# Nanobody variants against a RimI-like acetylase

The target is a ribosomal protein S18 acetylase RimI-like enzyme from Intrasporangiaceae. Its binding site is a largely helical surface, bordered by strands and loops, that mixes hydrophobic and acidic side chains.

Target sequence: MSRPQVLVRRIDSSQTPSLAPLWLAQRVESGTSAEAAERALSEGTLEQALARPEVVAFLATTDAGEAVGYAVLTDTTGAVFSDAPSVGLDQLFVATAWRRHGVARHLLSAAATYADRSGAEQIVGHVPAGQRDANRFFARLGFTPTTVRRVTTPAALQRRLAAATSGAVSRAPLGSLEQVLLRRRSARGRALREAAGAR

Starting nanobody (VHH): EVQLVESGGGLVQAGGSLRLSCAASGFNVSKYLMGWYRQAPGKQRVVVASIFKKGLTLYPDSVKGRFTISRDNAKNTVYLQMNSLKPEDTAVYYCAKIEPSVNYVGLHWGQGTQVTVSS

A model of the two together, with the target as the first chain:
């Protein structure tokens, strides 16, 4: 028996029940309790997320209606502080039994079509640095690394800033940071000017 | 063996009501996510109501306020009350046992019951 065909369609908040079972499974796999994930559903969290105008969702289903994967995008083509119009790929999930059946490629094809029609110059993926298989998958599709995401908490940042000011008022560390930021801004400006000239 | 038998379909005039029943055997309906799906001619099968283990219900906007899913655990039966029916509700309606998992969302279907809404 041949594998059922997989169809990808755009969904919105009016079709939240179509996505909910697969979203629930993904949340539980990520470490959320089933009870907490169901409570989030009852509070309308998924429906509200899908209702945001910048959020675009695609659902992959079989002919029989089985949900087998989904992709969630954030359309930031109108963001005024971005270097280029872009669409962010926030989630790409394929049920384990359906992996290596082309479901991810179908979902990404839908995302690419949306991004092109929206005038996006980039599709931005967020791939954890330590996930080798995911990084290889996206690299084969032409995603290249551009930035390093660095995180802290507001409390930790405040503590570090306070320590730099009060006890170890060393001019070198803070002055060095300012020079690094200035050098990076100058290098970025040159790259943007060179890219614009080459167009 | 899991079995789901839908009944209660038929021909009804627009504005009318129907109550569908889904008799389950081989499992307890109270322990699983249950749903009603429908398939109109030439279209994909889509969910129109879901009921979770603890009683949360979900509906797409197209039927919200008109359809109500419920279950009777003593009879091991799931119901779909459909009110204010419209011609676009015409479809084969299927009861489903839904098993969300990271492997796949498992669905076990009944044979379906036809609902036809005349204008």
């Amino acid at each position: 028996m041949s594998r059922p065909q997989v169809l990808v369609r755009r969904i919105d908040s009016s079709q939240t029940p179509s996505l909910a079972p697969l979203w629930l499974a993904q949340r539980v796999e990520s470490g959320t309790s089933a009870e907490a994930a169901e409570r989030a559903l009852s509070e309308g969290t998924l429906e509200q997320a899908l209702a945001r105008p910048e959020v675009v969702a695609f659902l992959a289903t079989t002919d029989a209606g089985e949900a087998v994967g989904y992709a969630v995008l954030t359309d930031t083509t109108g963001a005024v502080f971005s270097d280029a119009p872009s669409v962010g790929l926030d989630q790409l999930f394929v049920a384990t039994a359906w992996r290596r059946h082309g479901v991810a490629r179908h979902l990404l094809s839908a995302a690419a079509t949306y991004a092109d029609r929206s005038g996006a110059e980039q599709i931005v993926g967020h791939v954890p640095a330590g996930q080798r298989d995911a990084n290889r998958f996206f690299a084969r599709l032409g995603f290249t690394p551009t930035t390093v995401r660095r995180v802290t908490t507001p409390a930790a940042l405040q503590r570090r800033l306070a320590a730099a000011t009060s006890g170890a008022v060393s001019r070198a560390p803070l002055g060095s940071l300012e020079q690094v930021l200035l050098r990076r801004r100058s290098a970025r400006g040159r790259a943007l000017r060179e890219a614009a000239g080459a167009r | 063996e899991v079995q789901l038998v839908e009944s209660g379909g038929g021909l009804v005039q627009a504005g009318g009501s129907l109550r569908l029943s889904c008799a389950a055997s081989g499992f307890n309906v109270s322990k699983y996510l249950m749903g009603w799906y429908r398939q109109a001619p030439g279209k994909q099968r889509v969910v129109v109501a879901s009921i979770f283990k603890k009683g949360l219900t979900l509906y797409p906007d197209s039927v919200k306020g008109r359809f109500t899913i419920s279950r009777d655990n003593a009879k091991n039966t799931v119901y779909l009350q459909m009110n204010s029916l419209k011609p676009e509700d015409t479809a084969v309606y299927y009861c489903a046992k839904i098993e969300p998992s990271v492997n796949y969302v498992g669905l076990h279907w009944g044979q379906g019951t036809q609902v036809t809404v005349s204008s």

Numbering is sequential along each chain and follows no antibody scheme. All structures and outcomes are model predictions, so experiments might show something different. Each trial is compared with its parent, the best design up to that point.

## 1. P100F

Pro100, in the binder's CDR3, rests against target Pro21 and Leu24. The change P100F is predicted to be affinity-neutral, and the parent stays. Phenylalanine keeps target Leu24 and trades Pro21 for Ala25, while binder Val102 loses a backbone hydrogen bond and Tyr104 a packing contact. Gains and losses may cancel.

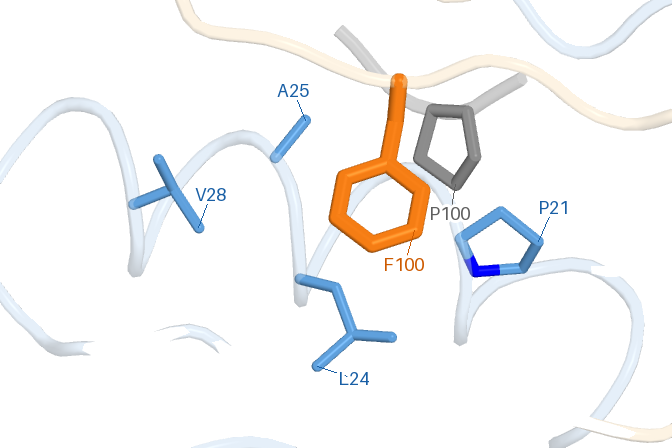
P100F beside target Pro21, Leu24, Ala25 and Val28, with the old side chain gray, the new one orange and target residues blue. The close-ups each come from a single predicted structure, whose polar contacts are dashed; the text follows the consensus of the predictions, so the two can differ.

## 2. N103W

Asn103 in CDR3 makes backbone hydrogen bonds with target Thr96 and Ala97. What N103W does to predicted binding is essentially nothing, so it is set aside. Both bonds persist, and the ring's added contact with Thr96 appears to be worth little.

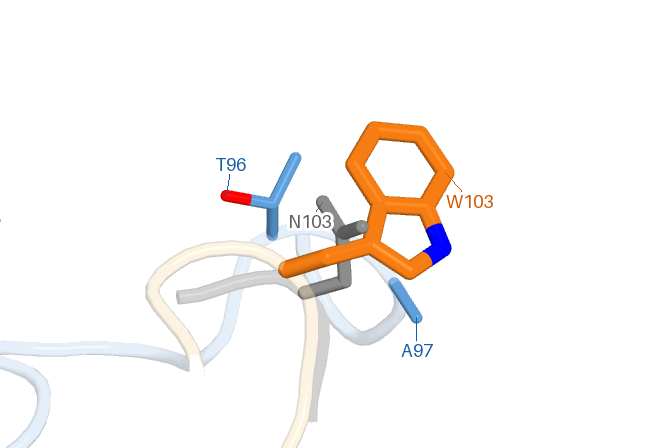
N103W with target Thr96 and Ala97.

## 3. S50G

Ser50 in CDR2 only grazes target Pro17. According to the model, S50G likely diminishes binding greatly, and it is dropped. No reliable pose emerges. So slight a contact does not explain the loss, though serine may support the shape of CDR2.

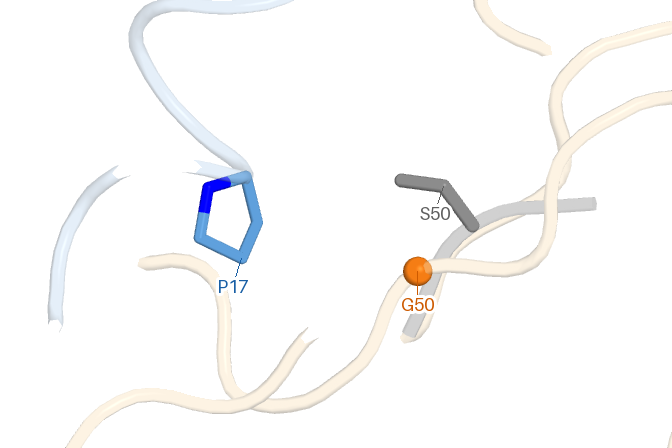
S50G with target Pro17.

## 4. V102G

Val102 in CDR3 lies against target Glu29 and hydrogen-bonds through its backbone to target Thr96. With V102G, predicted binding goes down sharply, and valine stays. The model cannot place this variant confidently. Glycine removes the packing side chain and may also loosen the backbone that meets Thr96.

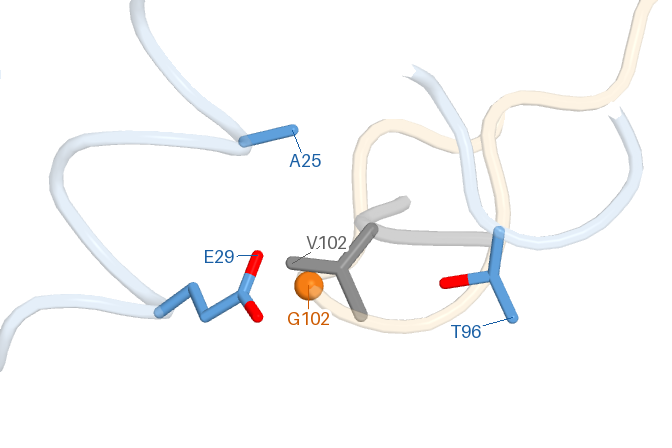
V102G with target Ala25, Glu29 and Thr96.

## 5. L58Y

Leu58 in CDR2 sits against target Pro17. L58Y is predicted to be strongly affinity-reducing and is not kept. The complex has no dependable geometry, perhaps because the long, rigid tyrosine does not fit where leucine does.

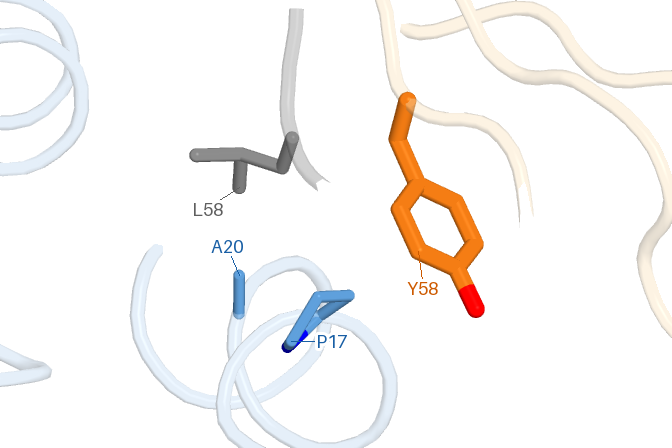
L58Y with target Pro17 and Ala20.

## 6. N103G

N103G removes the side chain of binder Asn103, whose backbone bonds to target Thr96 and Ala97. Its computed effect is to improve binding, and the variant becomes the parent. The glycine backbone bonds to target Glu29 and Thr96, giving up Ala97. Binder Pro100 gains contact with target Ala25, while binder Val102 loses its bond to the Thr96 backbone. Glycine may permit a conformation that both asparagine and tryptophan disfavor.

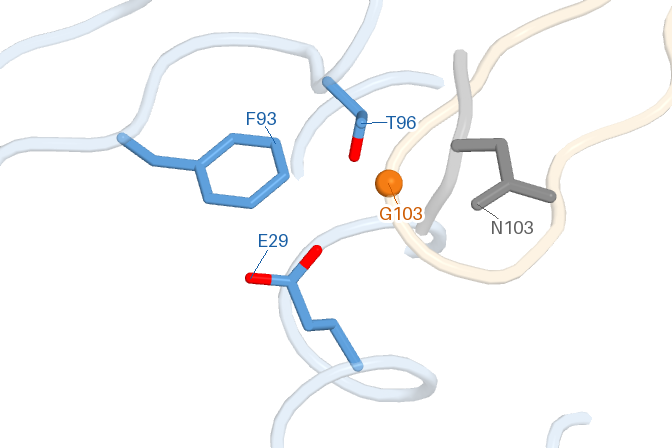
N103G with target Glu29, Phe93 and Thr96, the old binder laid onto the new pose.

## 7. F52S

Phe52 in CDR2 contacts target Leu24, Glu38 and Leu41. The model suggests that F52S severely weakens binding, so phenylalanine remains. No credible pose is found. A small, polar serine probably leaves uncovered the leucines that the ring shields from water.

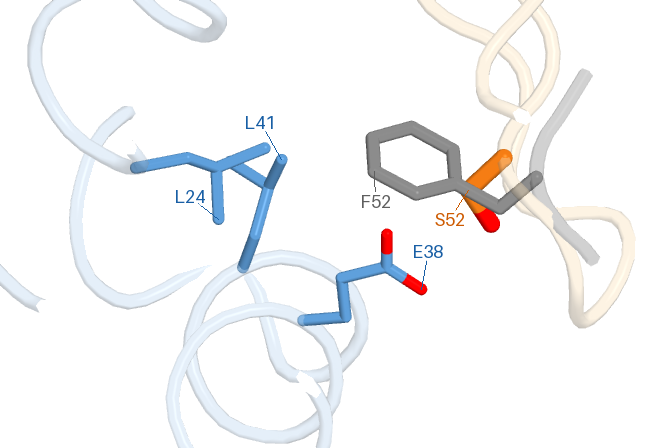
F52S with target Leu24, Glu38 and Leu41.

## 8. S30N

Ser30 in CDR1 has no consistent contact with the target. With S30N, expected binding stays put, as does the parent. Asparagine also finds no steady partner, which suggests that the position lies outside the interface.

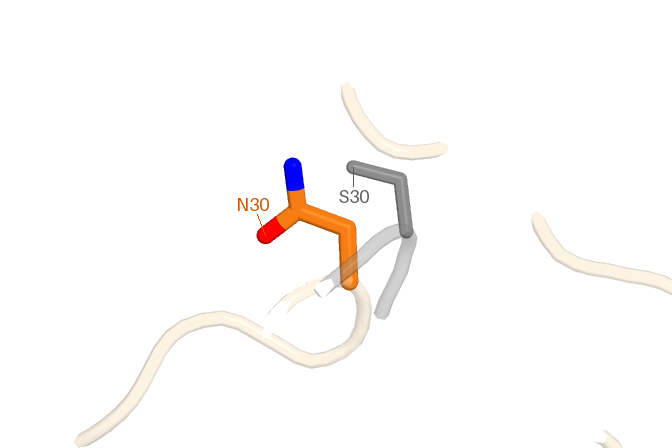
S30N, with no target residue near enough to draw.

## 9. L107F

Leu107 in CDR3 leans on Glu66 in a target loop. L107F is predicted to be strongly affinity-enhancing and is carried forward. Phenylalanine keeps that contact, and binder Trp109 now both packs against Glu66 and hydrogen-bonds to it. The flat ring may help seat the loop against this framework tryptophan.

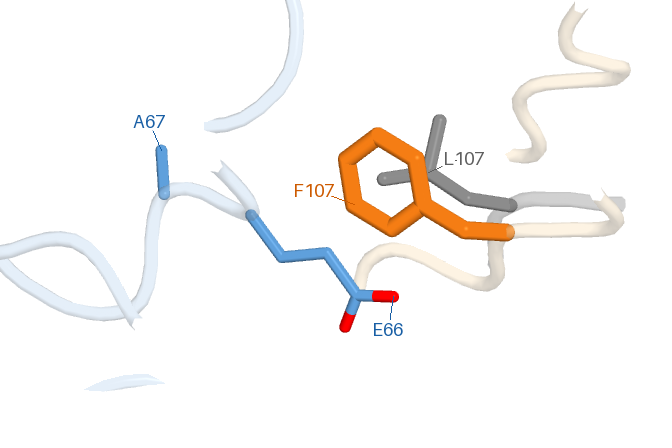
L107F with target Glu66 and Ala67.

## 10. L56H

Leu56 in CDR2 touches target Leu41 and Ser42. L56H does almost nothing to modelled binding and is not adopted. Histidine retains only Ser42, a loss perhaps tolerated because binder Phe52 and Leu58 also cover target Leu41.

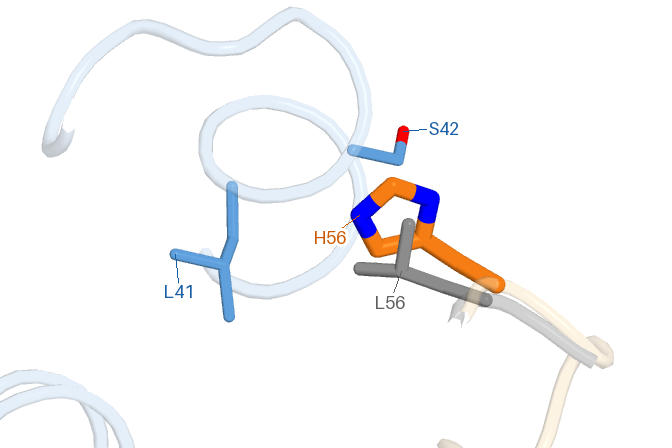
L56H with target Leu41 and Ser42.

## 11. Y59F

Tyr59 in CDR2 makes a glancing contact with target Pro17. By the model's account, Y59F likely has no effect on binding, and tyrosine stays. Phenylalanine brushes Pro17 just as lightly, so the hydroxyl seems dispensable.

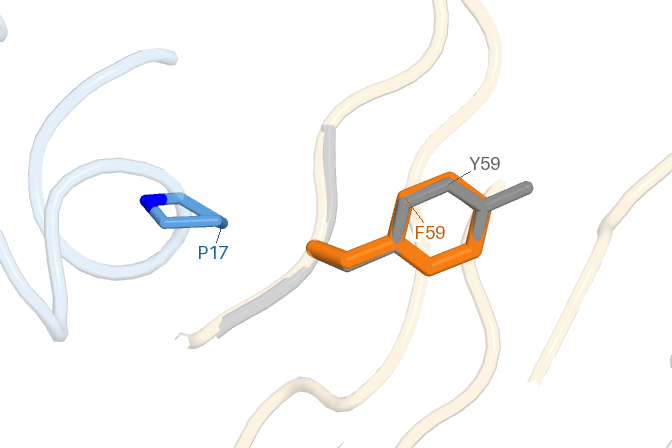
Y59F with target Pro17.

## 12. Y59W

Y59W enlarges binder Tyr59, which scarcely reaches target Pro17. Predicted binding goes down, and the change is dropped. Tryptophan only skims target Ser14 and Pro17, while the salt bridge from binder Lys64 to target Glu47 disappears. The bulkier ring may disturb that charge pair.

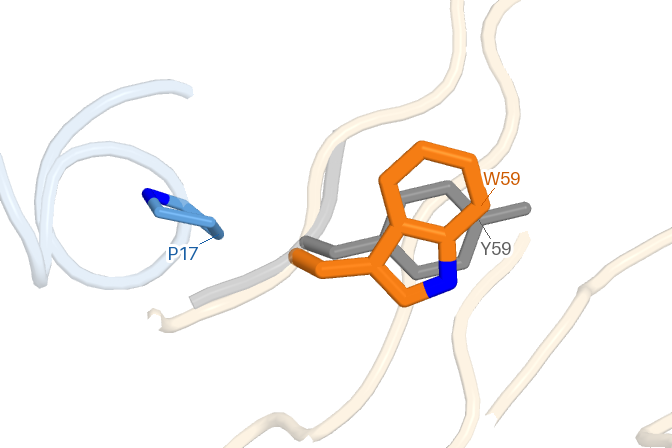
Y59W with target Pro17.

## 13. V105E

Val105 in CDR3 packs against target Pro21 and Leu22. The prediction for V105E is neutral, leaving the parent in place. Glutamate makes no lasting contact, and binder Arg45, Leu58 and Ile98 each lose some packing. However, binder Ser101 gains a backbone bond with target Thr96, and binder Tyr104 meets target Glu66 and Trp98. This rearrangement may offset the losses.

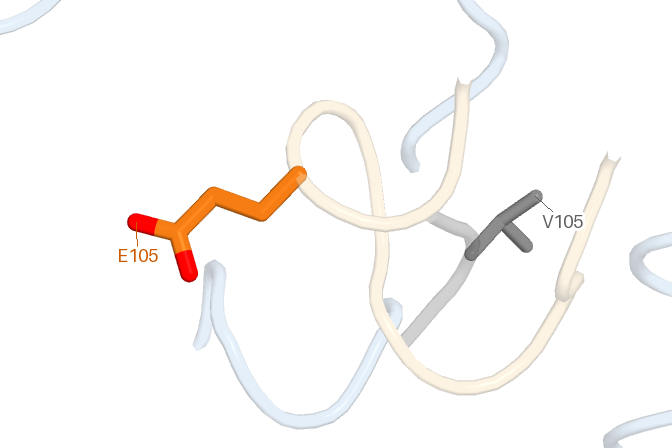
V105E, the old binder laid onto the new pose, with no target residue near enough to draw.

## 14. L58I

In the current parent, binder Leu58 spans target Pro17 and Leu41. The computed effect of L58I is to reduce binding, so leucine is retained. Isoleucine, which branches nearer the backbone, reaches only Pro17. Together with L58Y, this suggests that the position depends on shape as well as hydrophobicity.

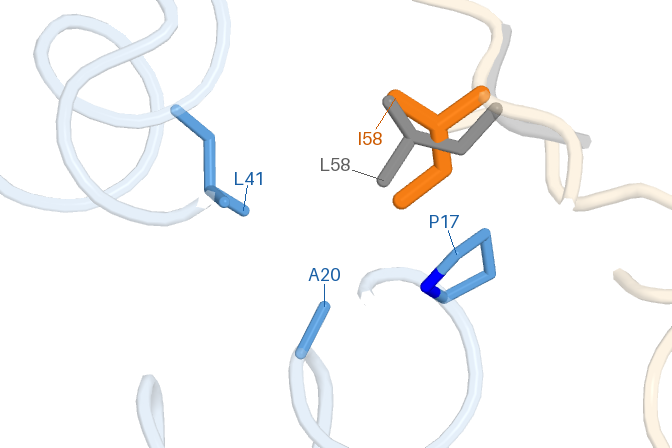
L58I with target Pro17, Ala20 and Leu41.

## 15. F107Y

Binder Phe107 rests on target Glu66. The model indicates that F107Y likely enhances binding, and this variant becomes the parent. Tyrosine preserves the packing and adds a hydrogen bond to the backbone of target Ala67, presumably through its hydroxyl. Binder Gly103 also gains a backbone bond with target Ala25, and both bonds may contribute.

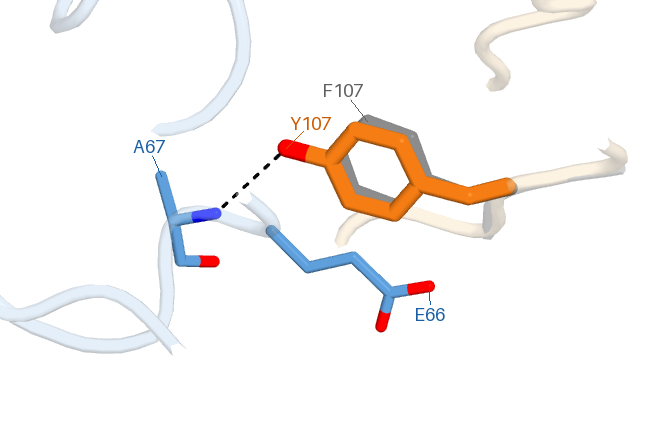
F107Y with target Glu66 and Ala67.

## 16. Y59L

Y59L replaces the ring of binder Tyr59, still in marginal contact with target Pro17. Predicted binding holds steady, and the parent is unchanged. Leucine touches Pro17 just as faintly, so an aromatic ring seems unnecessary here.

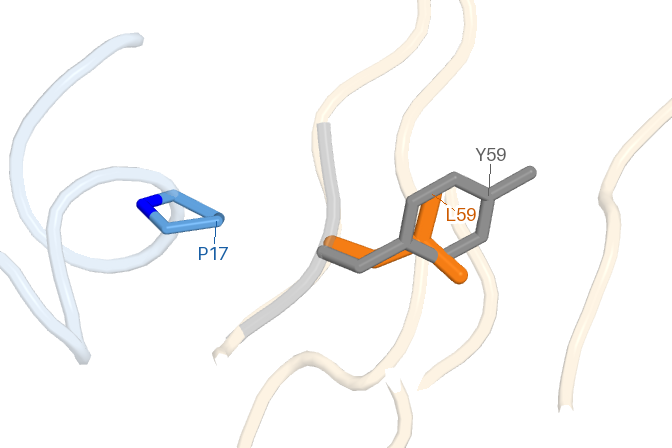
Y59L with target Pro17.

## The best design and what the predictions favor

The best design carries N103G and L107Y, the latter by way of phenylalanine, and is predicted to bind far better than the starting nanobody.

Its sequence is: EVQLVESGGGLVQAGGSLRLSCAASGFNVSKYLMGWYRQAPGKQRVVVASIFKKGLTLYPDSVKGRFTISRDNAKNTVYLQMNSLKPEDTAVYYCAKIEPSVGYVGYHWGQGTQVTVSS

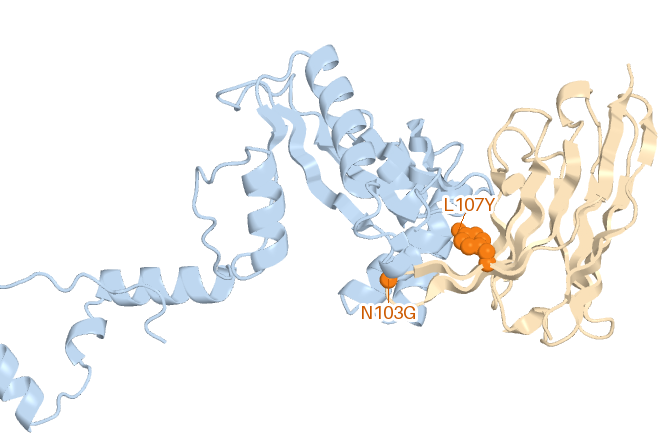
The whole final complex, with the target pale blue, the binder pale orange and side chains that differ from the start as orange spheres.

In CDR2, the predictions favor well-fitted hydrophobic side chains against the target's helices: Phe52 on target Leu24 and Leu41, and Leu58 across target Pro17 and Leu41. In CDR3 they favor Val102 against target Val28 and Glu29, followed by Gly103, whose backbone bonds to target Ala25 and Thr96. Binder position 107 does best with an aromatic ring, especially tyrosine, which joins binder Trp109 at target Glu66 and bonds to the backbone of target Ala67. Binder Lys53 and Lys64 form salt bridges with target Glu38 and Glu47, respectively, although neither lysine is varied.

Binder positions 30, 56, 100 and 105 tolerate the single replacement tried at each, without predicted gain, and position 59 accepts phenylalanine or leucine. The predictions argue against glycine at binder positions 50 and 102, serine at 52, tyrosine or isoleucine at 58, and tryptophan at 59.